# A nanobody against a TusA family sulfurtransferase

The surface covered by this nanobody was a mostly helical face of a TusA family sulfurtransferase from Sphingobium sp. Nonpolar side chains formed its middle, with acidic and basic residues on either side.

Target sequence: MTGVVPSSEDGTPVTVVDARGMRCPWPVLRAAKALREHQAVLIHTDDPRAEVELQALAQERAWAFTVRADGVFFVSRD

Starting nanobody: QVQLQESGGGLVQAGGSLRLSCAASGSSGSFLIMGWYRQAPGKQREFVAISIGSLLFYAGSVKGRFTISRDNAKNTVYLQMNSLEPEDTAVYYCNVDDDNLDYWGQGTQVTVSA

The two are predicted to dock like this:
Amino acid sequence: MTGVVPSSEDGTPVTVVDARGMRCPWPVLRAAKALREHQAVLIHTDDPRAEVELQALAQERAWAFTVRADGVFFVSRD
Amino acid sequence: QVQLQESGGGLVQAGGSLRLSCAASGSSGSFLIMGWYRQAPGKQREFVAISIGSLLFYAGSVKGRFTISRDNAKNTVYLQMNSLEPEDTAVYYCNVDDDNLDYWGQGTQVTVSA
């Protein structure tokens, strides 16, 4: 499930991916699919492996990765 | 337009092995997401193995027995299935994601006899 929110730190529109209640690979898969359509996403997840997996994906793709809060991660293609 | 060509299914005895292949054509690029799903009679389609770039994910029921791999030069994803069990019997579907569209193969039957 995704939505658009107006707030990123710099005002860039951010699509929200709510992956709470999901386990590997679903949070990373949903984030990757959302990033095909959107420049930036904010992922909500309670899977303890998701941070490491999202960071690895972002590093491989040269995407920006930021931890915004516990279980909340920001990923951007530019 | 992406076209997927699956191969490698068939009938095998329990404990045996099969290797599935799925070649993607009609696209100019590599795919970030390639994977395998399966559907047994009367059940919902379920995830088997997915590659997201170099990250590999497996369903718990197949971990340690199945291996996904890909050859990006050929736009081909593979599923090596070892130590097959009757519960692995299903139609196996290849899936790729390109330009925000999901593409699915026609499916290949894998039947594991006791």

All the structures and binding outcomes described here came from computation, and none was measured. Numbering is sequential along each chain and follows no antibody scheme.

The target's nonpolar patch included Pro25, Trp26, Val28, Leu29, Ala32 and Leu57. The binder covered it with its first two binding loops, CDR1 and CDR2, and framework residue Phe47, while CDR3 met the target's charged Lys33, Arg36 and Glu37. Each trial mutated the running best, initially the starting nanobody, and was compared with it.

## CDR2 and the CDR3 edge

Trial 1 put arginine in place of Ile50, valine in place of Ile52 and threonine in place of Ser54, and gave a large predicted loss. The isoleucines had rested on the target's nonpolar patch, both touching Leu29, and the serine had hydrogen-bonded to target Glu60. The variant could not be placed reliably. Burying a charge may have been costly, but no mutation could be singled out.

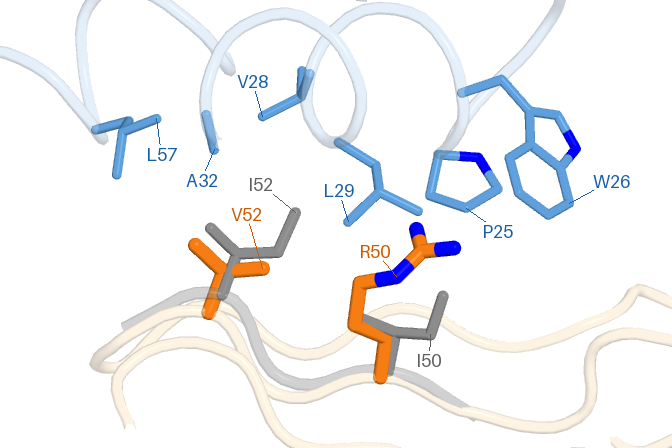
Arginine in place of Ile50 and valine in place of Ile52 are overlaid on the earlier pose, with old side chains gray, new ones orange and target residues, including Val28 and Leu29, blue. Each close-up shows one of several predicted models, with close polar atoms joined by dashes; the discussion ignores those that don't recur across predictions.

In trial 2, aspartate in place of Asn100 left the prediction essentially unchanged. Both side chains lay against target Glu37, so this CDR3 position apparently tolerated a negative charge. The starting design remained the running best.

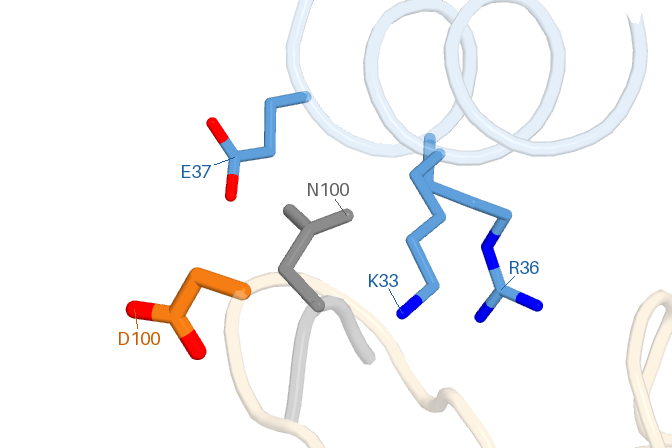
Aspartate in place of Asn100 is shown with target Lys33, Arg36 and Glu37.

Threonine in place of Ile52, in trial 3, caused a large predicted loss. Isoleucine had fitted among target Val28, Leu29 and Leu57, whereas the variant had no dependable binding pose. Threonine is similarly branched but smaller and polar, suggesting that this site needed nonpolar bulk.

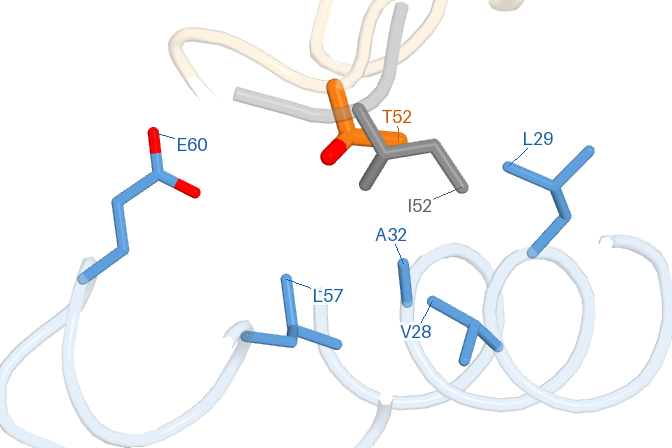
Threonine in place of Ile52 is shown with target Val28, Leu29 and Leu57.

Trial 4 introduced arginine in place of Leu55, for a predicted gain. Leucine had touched target Leu57. Arginine kept that contact, reached target Ala56 and formed a salt bridge with target Glu53. Its hydrocarbon stem probably stood in for leucine while its charged tip paired with the acid. This variant became the running best.

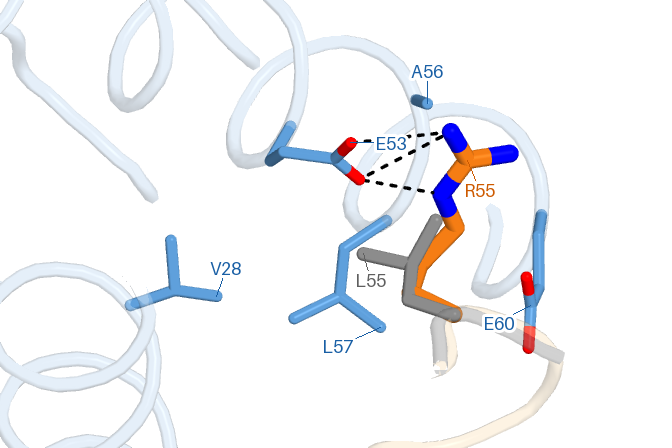
Arginine in place of Leu55 is shown with target Glu53, Ala56 and Leu57.

## The charged flanks and their neighbors

Trial 5 combined tyrosine in place of Arg55, lysine in place of Asp99 and tyrosine in place of Asp102. A large predicted loss followed, with no trustworthy pose. Binder Asp99 had only grazed the target, but Arg55 and Asp102 had formed salt bridges with target Glu53 and Lys33, respectively. Neutral tyrosine could reproduce neither.

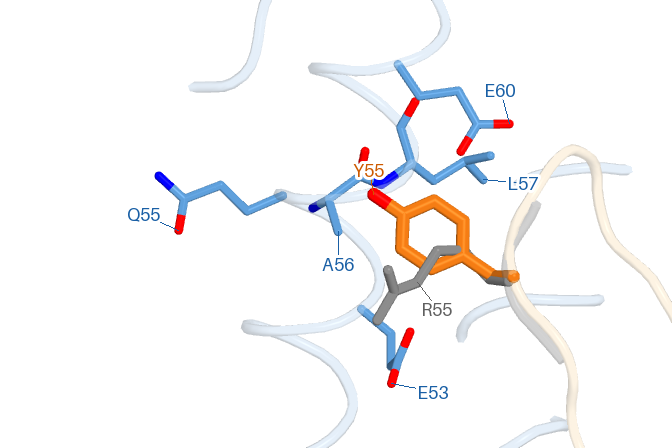
Tyrosine in place of Arg55 is overlaid on the earlier pose near target Glu53, Ala56 and Leu57.

Trial 6 paired lysine in place of Ser54 with tryptophan in place of Asp98, and produced a predicted gain. Lysine retained a backbone hydrogen bond with target Glu60 and traded serine's other hydrogen bond for packing against that residue. Tryptophan gave up a salt bridge with target Arg36 and scarcely touched it. A positive charge near Glu60 may have helped, although the contacts did not clearly explain the gain. Both mutations were carried forward.

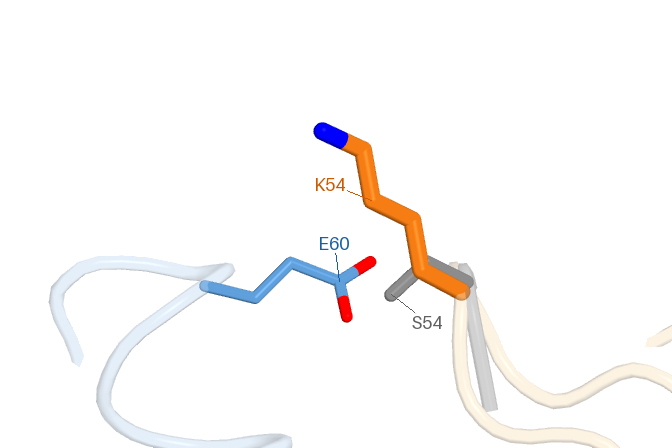
Lysine in place of Ser54 is shown with target Glu60.

In trial 7, leucine in place of Ile50, glycine in place of Asn100 and asparagine in place of Asp102 made no appreciable predicted difference. Leucine kept the contact with target Leu29 and added Pro25. Meanwhile, CDR3 lost its salt bridge with target Lys33 and most of its contact with Glu37, and binder Leu32 parted from target Trp63. These effects may have been small or may have canceled. The mutations were not kept.

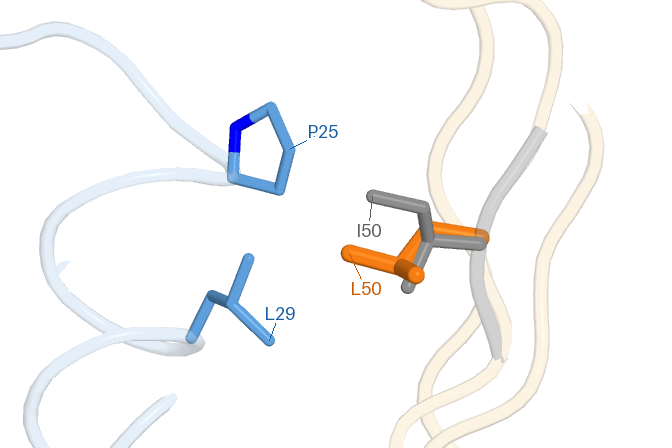
Leucine in place of Ile50 is shown with target Pro25 and Leu29.

Leucine in place of Gly53, arginine in place of Lys54 and histidine in place of Phe57 brought a large predicted loss in trial 8. Binder positions 53 and 54 had bordered target Glu60, while the phenylalanine had spanned target Cys24, Pro25, Val28, Arg49 and Glu53. A smaller, more polar ring may have suited that surface poorly, but the pose was uncertain and the mutations' effects could not be separated.

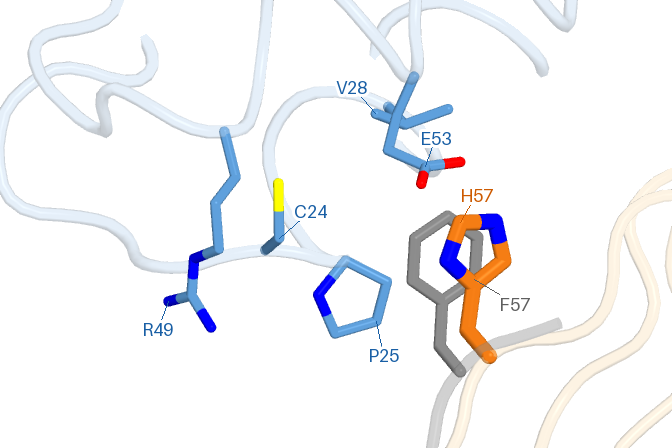
Histidine in place of Phe57 is shown with target Cys24, Pro25 and Val28.

Trial 9, with asparagine in place of Lys54 and glutamine in place of Asp99, was predicted to be about neutral. Asparagine preserved the packing and backbone hydrogen bond with target Glu60, suggesting that lysine's charge was dispensable. Glutamine, like aspartate, only brushed target Arg36. Although binder Asn100 gained a hydrogen bond to target Glu37, the running best stood.

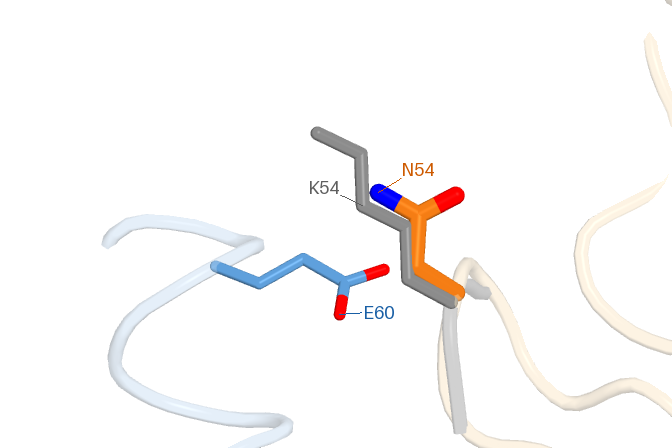
Asparagine in place of Lys54 is shown with target Glu60.

## CDR3 and the target helices

Trial 10 placed tyrosine in place of Asp97, arginine in place of Asp99 and aspartate in place of Asn100. The result was a predicted gain, and all three entered the running best. Where Asp97 had touched only target Lys33, the larger tyrosine lay along Lys33, Arg36 and Glu37 and hydrogen-bonded to Glu37. Binder Asp100 made a backbone hydrogen bond with that same glutamate despite their like charges, while Arg99 hardly reached it.

Elsewhere, binder Ile50 and Ile52 gained contacts with target Pro25 and Ala32, respectively, and binder Leu32 lost target Trp63. Tyrosine was a plausible contributor, since its ring can rest on the hydrocarbon stems of charged residues, but it was not tested alone.

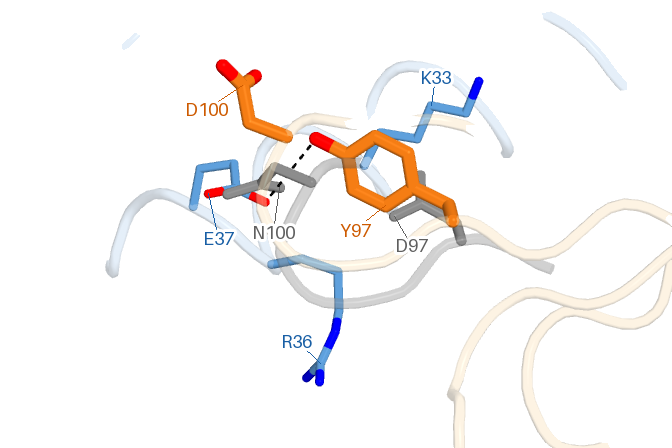
Tyrosine in place of Asp97 and aspartate in place of Asn100 are shown with target Lys33, Arg36 and Glu37.

In trial 11, threonine in place of Ile33, leucine in place of Arg55 and aspartate in place of Tyr97 led to a large predicted loss. In CDR1, threonine only skimmed target Leu29 and Ala32, which isoleucine had covered. Leucine touched target Glu53 without a salt bridge, and binder Leu32, Ile50 and Ile52 also lost contacts. Aspartate formed salt bridges with target Lys33 and Arg36, but these evidently did not compensate.

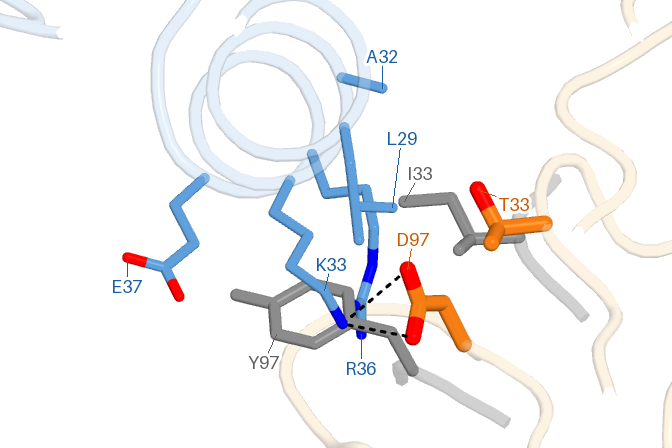
Aspartate in place of Tyr97 and threonine in place of Ile33 are shown with target Leu29, Ala32, Lys33 and Arg36.

Trial 12 tested tyrosine in place of Arg55 alone and returned a large predicted loss. No reliable pose replaced the one in which arginine had engaged target Glu53, Ala56 and Leu57. Because uncharged leucine had supported a pose here, the rigid ring's shape probably mattered as well as the missing salt bridge.

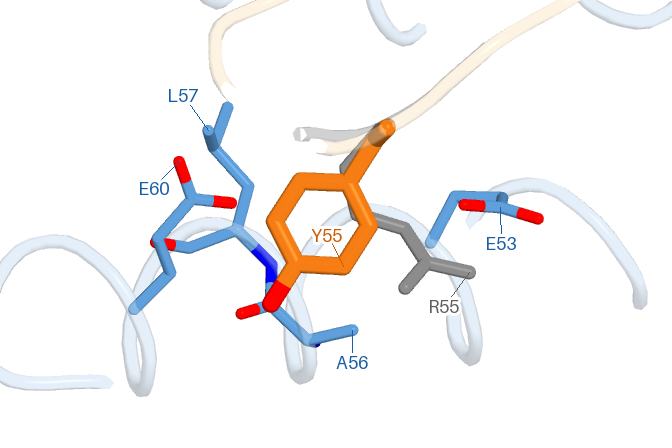
Tyrosine in place of Arg55 is overlaid on the earlier pose beside target Glu53, Ala56, Leu57 and Glu60.

Proline in place of Ile50, threonine in place of Tyr97 and glutamate in place of Asp100 gave trial 13 a large predicted loss. Proline still touched target Pro25 and Leu29, but binder Ile33 lost its contact with Leu29. Threonine reached only target Lys33, and glutamate merely rested against target Glu37, so the hydrogen bonds there disappeared. Either a backbone strained by proline or the thinner CDR3 contact could have contributed.

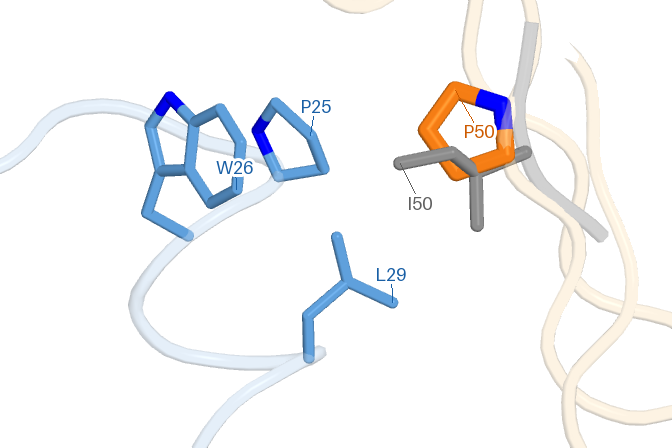
Proline in place of Ile50 is shown with target Pro25, Trp26 and Leu29.

## CDR1 and CDR2 over the nonpolar patch

Trial 14 used valine in place of Ile33, methionine in place of Gly53 and isoleucine in place of Phe57, at a large predicted loss. Two side chains on the nonpolar patch shrank, and bulk was added near target Glu60. Without a credible pose, the cause remained unresolved.

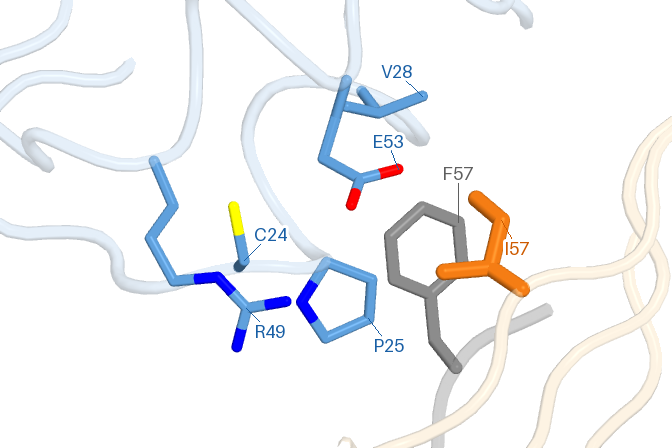
Isoleucine in place of Phe57 is shown with target Cys24, Pro25 and Val28.

In trial 15, methionine in place of Ile33 and tyrosine in place of Leu56 produced a large predicted loss. Methionine kept isoleucine's contacts and added target Arg36, whereas tyrosine made no lasting contact where leucine had grazed target Arg49. Binder Asp100 gained packing against target Glu37, but binder Ile52, Arg55 and Tyr97 lost theirs against target Ala32, Leu57 and Glu37, respectively. The pair may have shifted how the binder sat.

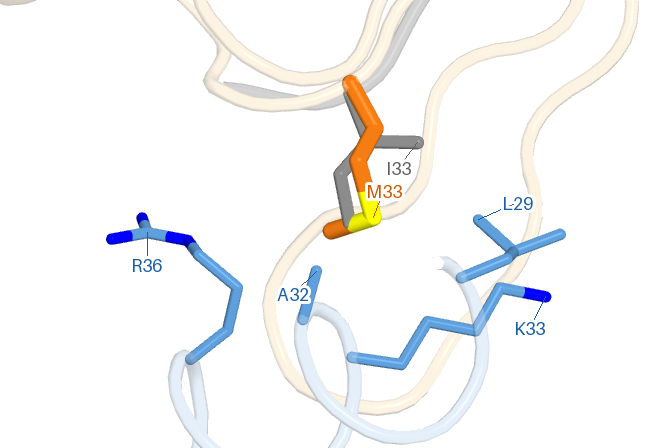
Methionine in place of Ile33 is shown with target Leu29, Ala32, Lys33 and Arg36.

Leucine in place of Phe57, the sole mutation of trial 16, resulted in a large predicted loss. Without the ring that had covered target Cys24, Pro25, Val28, Arg49 and Glu53, the binder could not be positioned with confidence. Leucine is also hydrophobic, so phenylalanine's size and flat shape probably mattered.

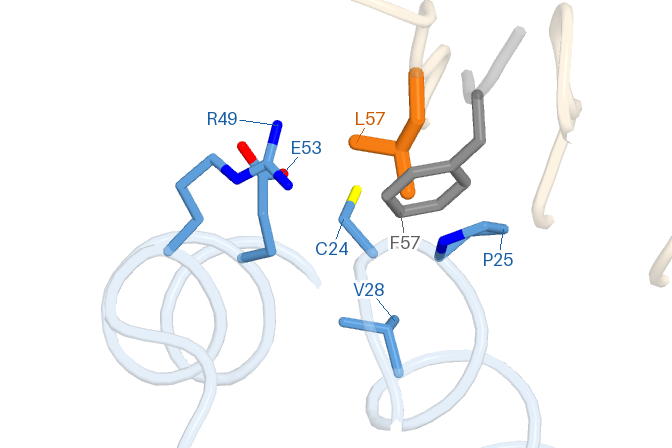
Leucine in place of Phe57 is shown with target Pro25, Val28, Arg49 and Glu53.

Trial 17 combined glycine in place of Leu32, proline in place of Ile50 and arginine in place of Phe57, and showed a large predicted loss. Glycine removed a side chain that had touched target Arg36 and Arg61, while the other mutations replaced residues on the nonpolar patch. No convincing pose emerged, and any of the three could have contributed.

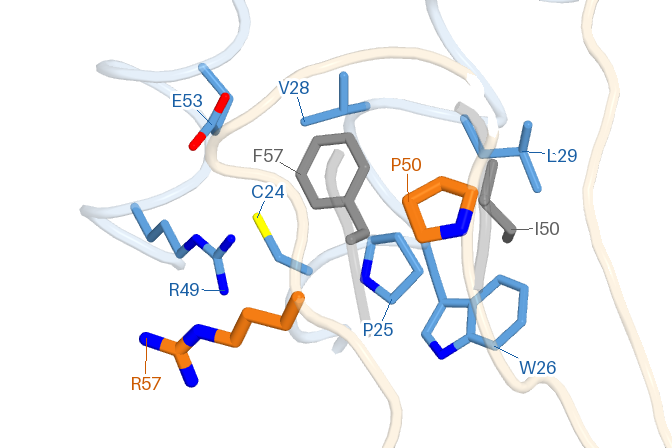
Arginine in place of Phe57 and proline in place of Ile50 are overlaid on the earlier pose near target Pro25, Val28 and Leu29.

## The interface as a whole

The overall best was the design from trial 10, a large predicted gain over the start with a confidently modeled interface. Its new residues were Lys54, Arg55, Tyr97, Trp98, Arg99 and Asp100.

Final nanobody: QVQLQESGGGLVQAGGSLRLSCAASGSSGSFLIMGWYRQAPGKQREFVAISIGKRLFYAGSVKGRFTISRDNAKNTVYLQMNSLEPEDTAVYYCNVYWRDLDYWGQGTQVTVSA

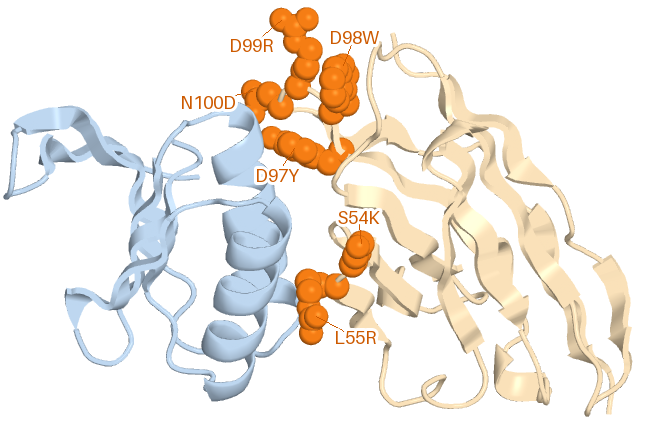
The final complex is shown with the target pale blue, the binder pale orange and side chains that differ from the start as orange spheres.

The predictions favored a closely fitted nonpolar center, formed by binder Ile33, Phe47, Ile50, Ile52 and Phe57. The clearest evidence supported nonpolar bulk at position 52 and a phenyl ring at 57. On one flank, they favored arginine at 55, paired with target Glu53, alongside a backbone hydrogen bond between position 54 and target Glu60 that serine, lysine and asparagine all allowed. On the other, they favored a CDR3 with Tyr97 across target Lys33, Arg36 and Glu37, though that evidence came from combined mutations.

The predictions argued against threonine at binder position 52, tyrosine at 55 and leucine at 57. Less certainly, they disfavored replacing Ile33, enlarging Gly53, or putting proline or arginine at 50. The CDR3 edge tolerated more variation, but extra salt bridges there did not rescue a design that had lost central packing.